Scientist: The target is a DUF4369 domain-containing protein from Lacibacter.

Target sequence: MKHSLHLLLLLPFFCTAQNDSLIEYSKLVKMTMQPGAFVKLHYDTIGSTDDVHIGLITATSLKDGSAERSVCFTSNGFLVSTILFNERNIQIPVEDLSSFIDALVVMNIEADLNNTRAVEKYRYVSSNFTVLEMQNRHINSKRWDINLYTRYRNINAPVLGMLLSINQKNIGSMLTILQKLKKDLGDDLYKKL

Starting minibinder: MSFLDLYNKMNDEQKEDFLVFAMAYLQKAAKKHDGKKAEEFLDYVQALGIEKAIEIFEESVKEHGNVDDDDPDFDPREYVENLAKQ

Computed backbone of the complex, before any changes:
Amino acid sequence: MKHSLHLLLLLPFFCTAQNDSLIEYSKLVKMTMQPGAFVKLHYDTIGSTDDVHIGLITATSLKDGSAERSVCFTSNGFLVSTILFNERNIQIPVEDLSSFIDALVVMNIEADLNNTRAVEKYRYVSSNFTVLEMQNRHINSKRWDINLYTRYRNINAPVLGMLLSINQKNIGSMLTILQKLKKDLGDDLYKKL
Amino acid sequence: MSFLDLYNKMNDEQKEDFLVFAMAYLQKAAKKHDGKKAEEFLDYVQALGIEKAIEIFEESVKEHGNVDDDDPDFDPREYVENLAKQ
Repeated sequence: MKHSLHLLLLLPFFCTAQNDSLIEYSKLVKMTMQPGAFVKLHYDTIGSTDDVHIGLITATSLKDGSAERSVCFTSNGFLVSTILFNERNIQIPVEDLSSFIDALVVMNIEADLNNTRAVEKYRYVSSNFTVLEMQNRHINSKRWDINLYTRYRNINAPVLGMLLSINQKNIGSMLTILQKLKKDLGDDLYKKL
Repeated sequence: MSFLDLYNKMNDEQKEDFLVFAMAYLQKAAKKHDGKKAEEFLDYVQALGIEKAIEIFEESVKEHGNVDDDDPDFDPREYVENLAKQ
């Protein structure tokens, strides 16, 4: 009996060609990558739907107290301790949160429509090239594919990073969580230091 | 015609749509049939390269067929073939 699980024990080491592509990093990631950086990373659990766990990452410079934040999406059950040191999460910089919510609101309305006359695609791209995309499967389909993913472009080939599929029934719950987060950020309820 | 043959005929936008669908399909198939975490499956696909990843995707489609319980008439092979026609 052949067990494909044994192939999962081979450590991934494909990164060289992808490092030549243009990659847009969030302010948070740029802060942590600078030589001489002295940065505290903090994670707050915000909420979950059936599809995704939503958190807030705060990076604070211990040199000057400046802070950058990202909304972090992971699959449910992913260990919080690995989120801060792992690229297996999907981030939206907090400065993009309002426009991300607006995109989700439009997608929620359009997914509830009972009749589409064409194959349609809705795409939102954040400043760090995180993509939220919704597409119906065919003309008159009531089924929408909704995917949140990181996008890298390599000169030689397109490459995806991390992807999370969202069931259209859970957009409303996701919006409730994100709208509360936006309000709480405006009320300065999260620790910077 | 294999999924790899179809993929190699695709332009960059079609290739991106193919990879998005492949990853979404494999994550759902893994959760439905063996309970593995999506991140572990993604690491497996990335470690073996794009060509092998497409082969694994096609094998999963042959073995599991439609993994979308909310759309029981969906045909994933037909969907992939139609991506190449856009």

Colleague: All structures and outcomes here are computed predictions, not measurements.

Scientist: What does Asp17Ser + Lys62Asp do to the binder?

Colleague: It is predicted to be tolerated, with no gain, so the starting design remains the incumbent, our best so far. In helix 2, Asp17 forms a salt bridge with target Lys121 but lies near the target's like-charged Glu133. Serine gives up both attraction and repulsion, which may offset each other, and the pose shifts. Position 62, in helix 4, makes no lasting contact.

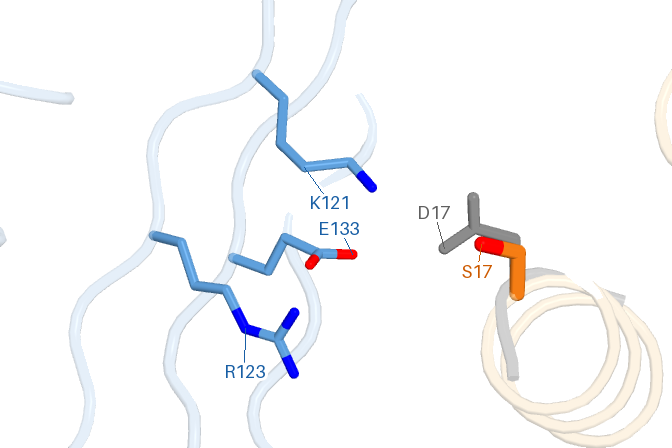
Asp17Ser, with the old side chain gray, the new one orange, and target Lys121, Arg123 and Glu133 blue. Only one of the repeated predictions is pictured each time, with dashes for its possible hydrogen bonds; the text counts only contacts that most of the models share.

Scientist: And Lys36Thr + Ala47Leu?

Colleague: The mutant comes out level and is set aside. Neither helix 3 position engages the target steadily, before or after. Hydrogen bonds appear elsewhere, to target Ser165 and Arg88, without evident benefit.

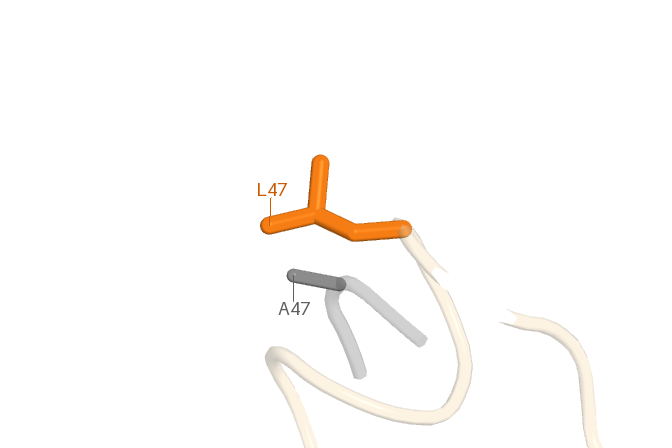
Ala47Leu, with no target residue near enough to draw.

Scientist: What about Leu19Gln?

Colleague: It is neutral by the score, so the incumbent stays. Leu19, in helix 2, rests against target Leu160. In a shifted pose, glutamine meets target Pro158 and Val159 and hydrogen-bonds to the latter's backbone. Binder Lys15 and Gln27 lose packing, perhaps cancelling the gain.

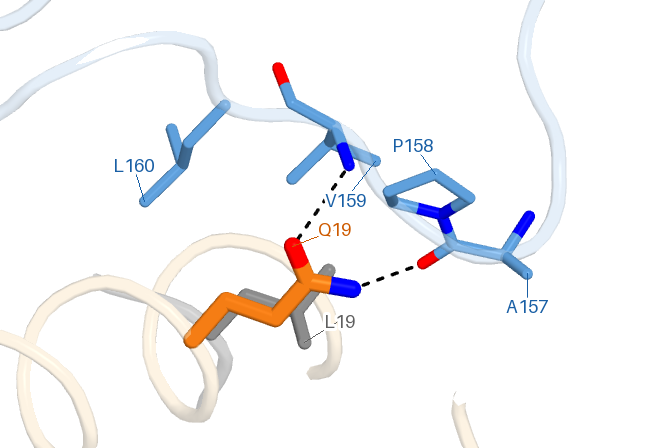
Leu19Gln beside target Pro158, Val159 and Leu160.

Scientist: How does Glu13Leu + Glu40Val fare?

Colleague: About the same in silico, and it is not kept. Leucine removes a salt bridge from helix 2 to target Lys121, suggesting that this bridge is dispensable. Position 40 has no stable contact either way, while binder Gln46 gains a hydrogen bond to target Arg88.

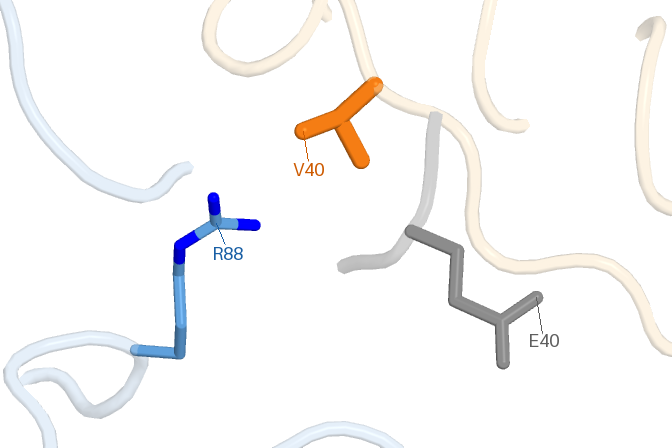
Glu40Val with target Arg88.

Scientist: What happens with Gln27Leu?

Colleague: The modelled interaction gets weaker, so glutamine stays. From helix 2, Gln27 touches target Leu163 and hydrogen-bonds to its backbone. Leucine's side chain cannot make that bond and loses the contact. The pose moves, and binder Glu16 loses its salt bridge to target Arg151, so the amide probably helps position the helix.

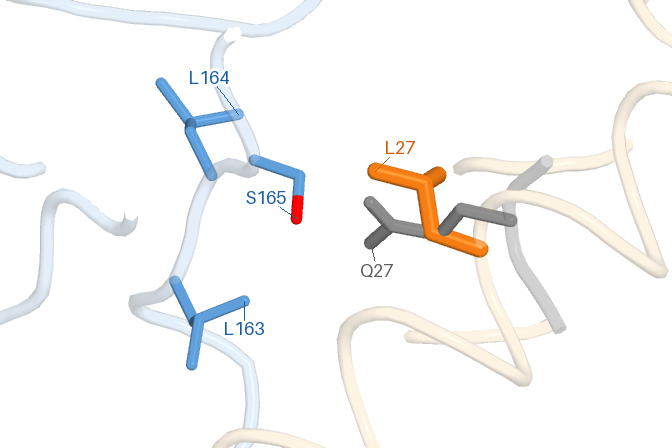
Gln27Leu near target Leu163, Leu164 and Ser165.

Scientist: And Val20Glu + Ala47Met?

Colleague: That mutant underperforms in silico and is dropped. Val20, in helix 2, nestles among target Asn147, Tyr149, Leu160 and Leu163. In a shifted pose, glutamate bonds with target Arg137 and Asn147, but leaves both leucines and approaches the negative Glu133. Met47 has no steady partner. Charge may suit this partly greasy patch poorly, though neither change is isolated.

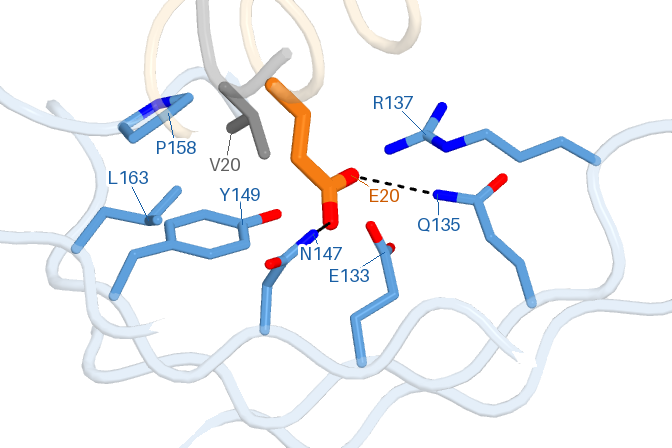
Val20Glu among target Glu133, Arg137, Asn147, Tyr149 and Leu163.

Scientist: What comes of Phe41Ile + Tyr79Phe?

Colleague: A computed tie, which leaves the incumbent in place. Position 41, in helix 3, holds no target contact. Position 79, in helix 5, goes from grazing target Gln135 to grazing Arg137 as the pose shifts, so little seems to depend on its hydroxyl.

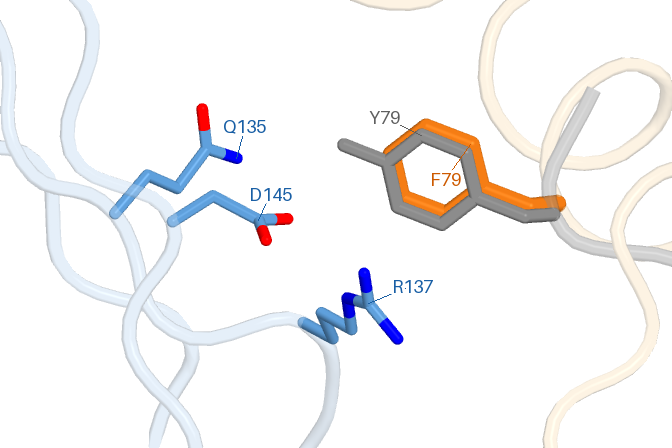
Tyr79Phe with target Gln135, Arg137 and Asp145.

Scientist: And Lys9Gln?

Colleague: It is expected neither to help nor to hurt, and is left out. Neither side chain at this helix 1 position reaches the target consistently.

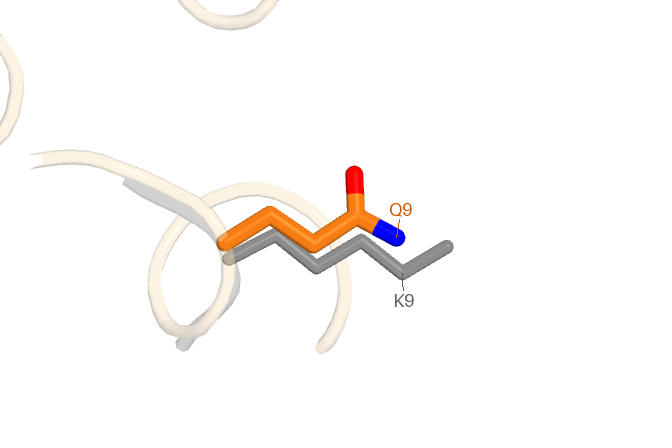
Lys9Gln, with no target residue in drawing range.

Scientist: What about Met23Leu?

Colleague: It outperforms in silico and becomes the incumbent. Both side chains sit against target Leu160 and Leu163 from helix 2, and binder Lys15 loses its contact with target Pro158, so the contacts don't explain the gain. Possibly the branched, less flexible leucine fits that hydrophobic surface better.

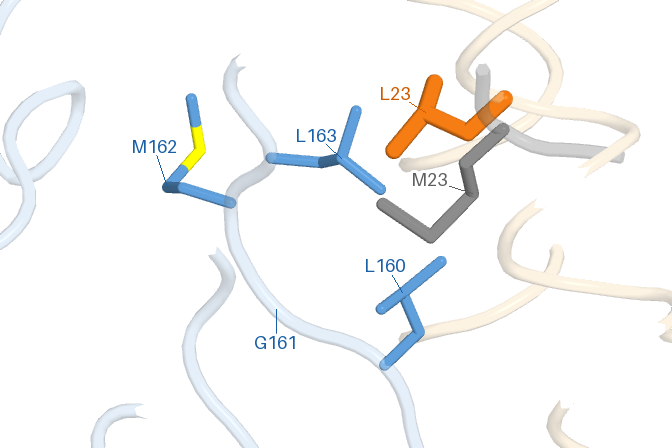
Met23Leu beside target Leu160 through Leu163.

Scientist: How does Glu13Arg + Leu19Phe compare?

Colleague: It is predicted to be severely damaging and is discarded. In the incumbent, Glu13 pairs with target Lys121, and Leu19 just brushes target Pro158 and Leu160. The mutant cannot be placed reliably, so its contacts are unknown. Repulsion from the lysine or crowding by the ring is conceivable, but the two cannot be separated.

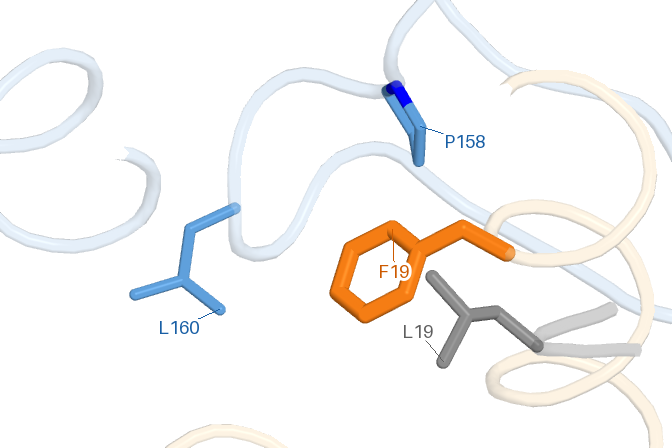
Leu19Phe with target Pro158 and Leu160.

Scientist: And Glu16Trp + Gln46Met?

Colleague: The pair is inferior by the score and is not adopted. Glu16, in helix 2, hydrogen-bonds to target Tyr149 and forms a salt bridge with Arg151. Tryptophan trades those bonds for packing across target Arg151, Tyr152 and Pro158 through Leu160. In helix 3, Met46 leans on target Val159, where glutamine only skims Leu160 and Gly161. Added packing may not repay the lost polar bonds, though either change could be responsible.

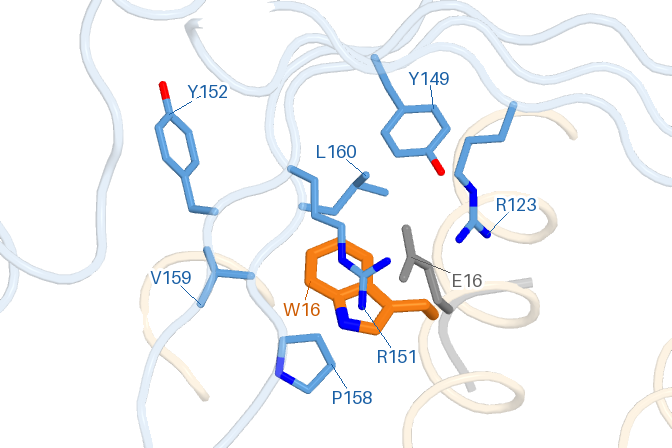
Glu16Trp among target Tyr149, Arg151, Tyr152 and Pro158 through Leu160.

Scientist: What does Asp12Asn + Leu19Gln do?

Colleague: The modelled interaction gets stronger, and both changes join Leu23 in the incumbent. Asp12, in helix 2, hardly reaches target Pro158, whereas asparagine hydrogen-bonds to the backbone of target Asn156. Gln19 bonds to the backbone of target Pro158 and packs against it and Leu160. Amides can donate hydrogen bonds to a loop's free carbonyls, which may explain this. Leu19Gln alone is neutral in the starting design, so the gain could come from Asn12, the pairing or the Leu23 background.

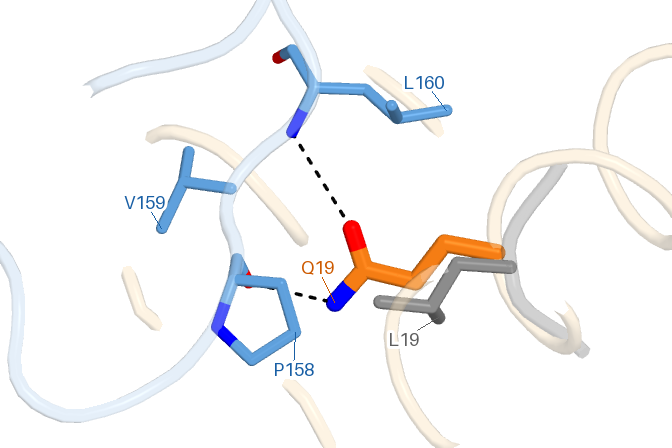
Leu19Gln alongside target Pro158, Val159 and Leu160.

Scientist: And Gly49Asp + Ile54Ala?

Colleague: This is predicted to be advantageous, and both are carried forward. Neither loop position 49 nor position 54 in helix 4 has a steady target contact, before or after. Elsewhere, binder Glu39 gains a salt bridge to target Arg88, and binder Asp70 regains a hydrogen bond to target Asn167. The effect is presumably indirect and cannot be assigned to either change.

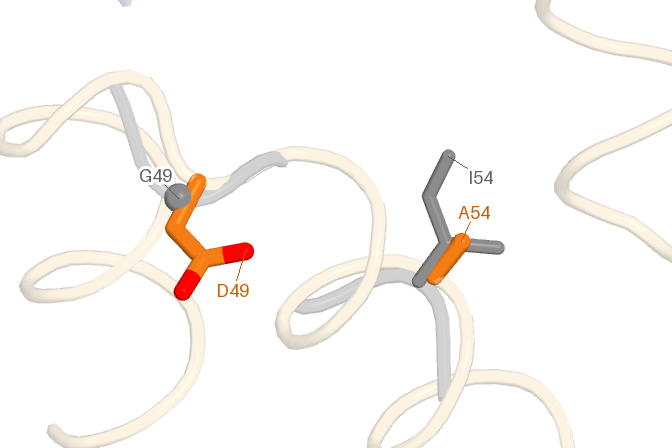
Gly49Asp + Ile54Ala, with no target residue close enough to show.

Scientist: What about Gln46Glu?

Colleague: It underperforms badly in silico, so Gln46 stays. In this incumbent, the glutamine lies against target Tyr152 and hydrogen-bonds to the backbone of Leu160. Glutamate keeps the tyrosine contact, even adding a hydrogen bond, but loses the backbone bond. Its inability to donate a hydrogen bond, or the cost of burying its charge, is a plausible cause.

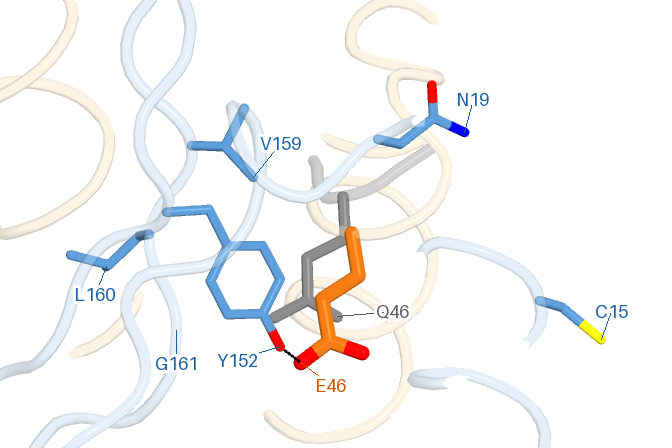
Gln46Glu near target Tyr152, Val159, Leu160 and Gly161.

Scientist: How does Ala47Phe fare?

Colleague: The score is essentially unmoved, and alanine stays. Even this large ring finds no lasting target contact, like leucine and methionine at the same position.

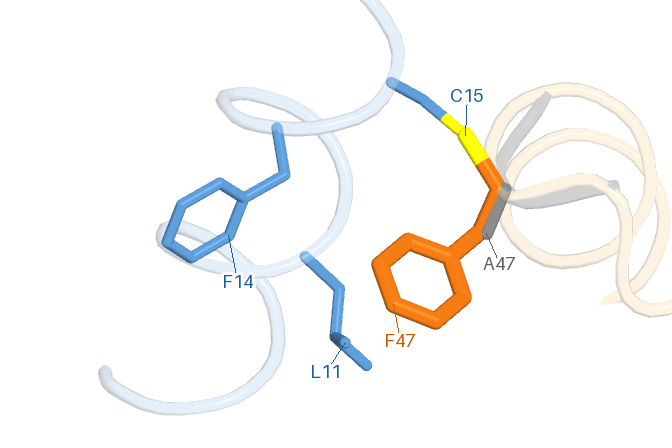
Ala47Phe with target Leu11, Phe14 and Cys15.

Scientist: And Val45Glu + Asp70Leu?

Colleague: It is expected to hurt greatly and is rejected. Val45, in helix 3, touches target Val159. Glutamate adds packing and a backbone hydrogen bond at target Leu160, while binder Gln19 loses its own bond there and Glu39 loses its salt bridge. In a binder loop, Asp70 hydrogen-bonds to target Asn167 and, through its backbone, Arg143, whereas leucine merely rests on Arg143. Either change could be upsetting the polar network.

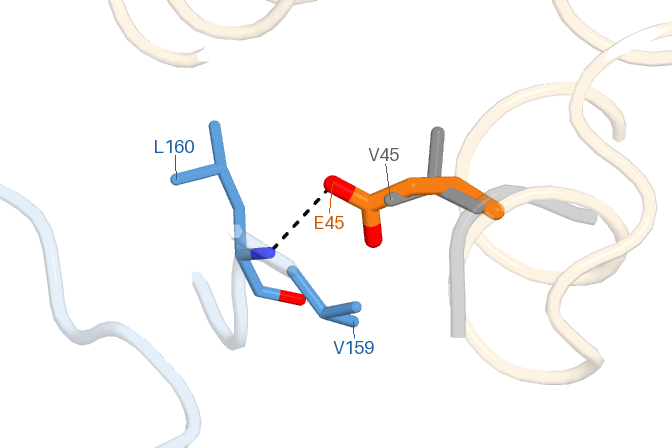
Val45Glu beside target Val159 and Leu160.

Scientist: What happens with Asp17Leu?

Colleague: The modelled interaction weakens, and aspartate stays. Leucine loses the salt bridge to target Lys121 and only brushes that residue, Glu133 and Gln135. Binder Val20 and Asp70 also lose contacts. Since the mutant carrying serine here loses the same bridge without penalty, the likelier trouble is a larger, greasy group in polar surroundings.

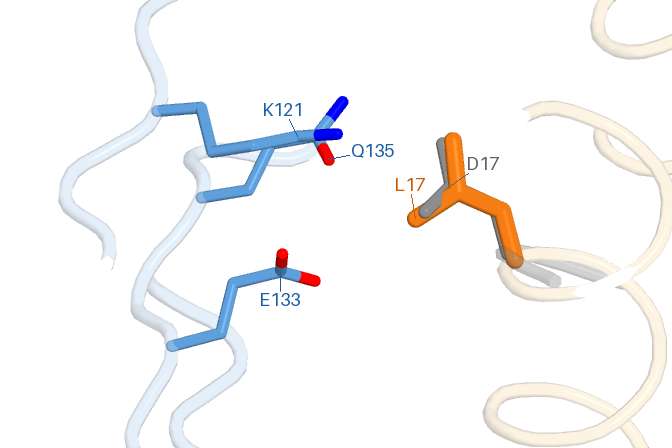
Asp17Leu near target Lys121, Glu133 and Gln135.

Scientist: Which design is best overall?

Colleague: The one carrying Asp12Asn + Leu19Gln + Met23Leu + Gly49Asp + Ile54Ala. It is far superior to the start by the score, and its interface is predicted with confidence.

Its sequence: MSFLDLYNKMNNEQKEDFQVFALAYLQKAAKKHDGKKAEEFLDYVQALDIEKAAEIFEESVKEHGNVDDDDPDFDPREYVENLAKQ

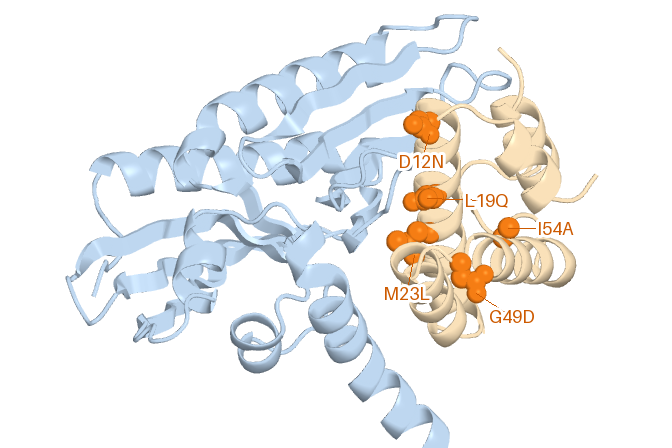
The final complex, with the target pale blue, the binder pale orange and the changed side chains as orange spheres.

Scientist: So what does this target want from a binder?

Colleague: The predictions favor compact hydrophobic side chains from helices 2 and 3. Binder Val20 and Leu23 together cover target Tyr149, Leu160 and Leu163, while binder Leu42 and Val45 meet target Val159 through Gly161. Around these, they favor neutral amides that bond to the target's backbone: Gln19 to Pro158 and Leu160, Gln27 to Leu163, and Gln46 to Leu160.

Acidic binder residues meet the target's positive charges: Glu16 pairs with Arg123 and Arg151, Glu13 and Asp17 with Lys121, Glu39 with Arg88, and Asp68 and Asp71 with Arg137. Not every bridge appears essential.

Single changes argue against leucine at binder positions 17 and 27, and especially glutamate at 46. Paired changes warn, less certainly, against charge at 20 or 45, hydrophobic replacements at 16 or 70, and Arg13 with Phe19. Overall, the predictions favor preserving the hydrophobic center and its backbone hydrogen bonds over simply adding bulk.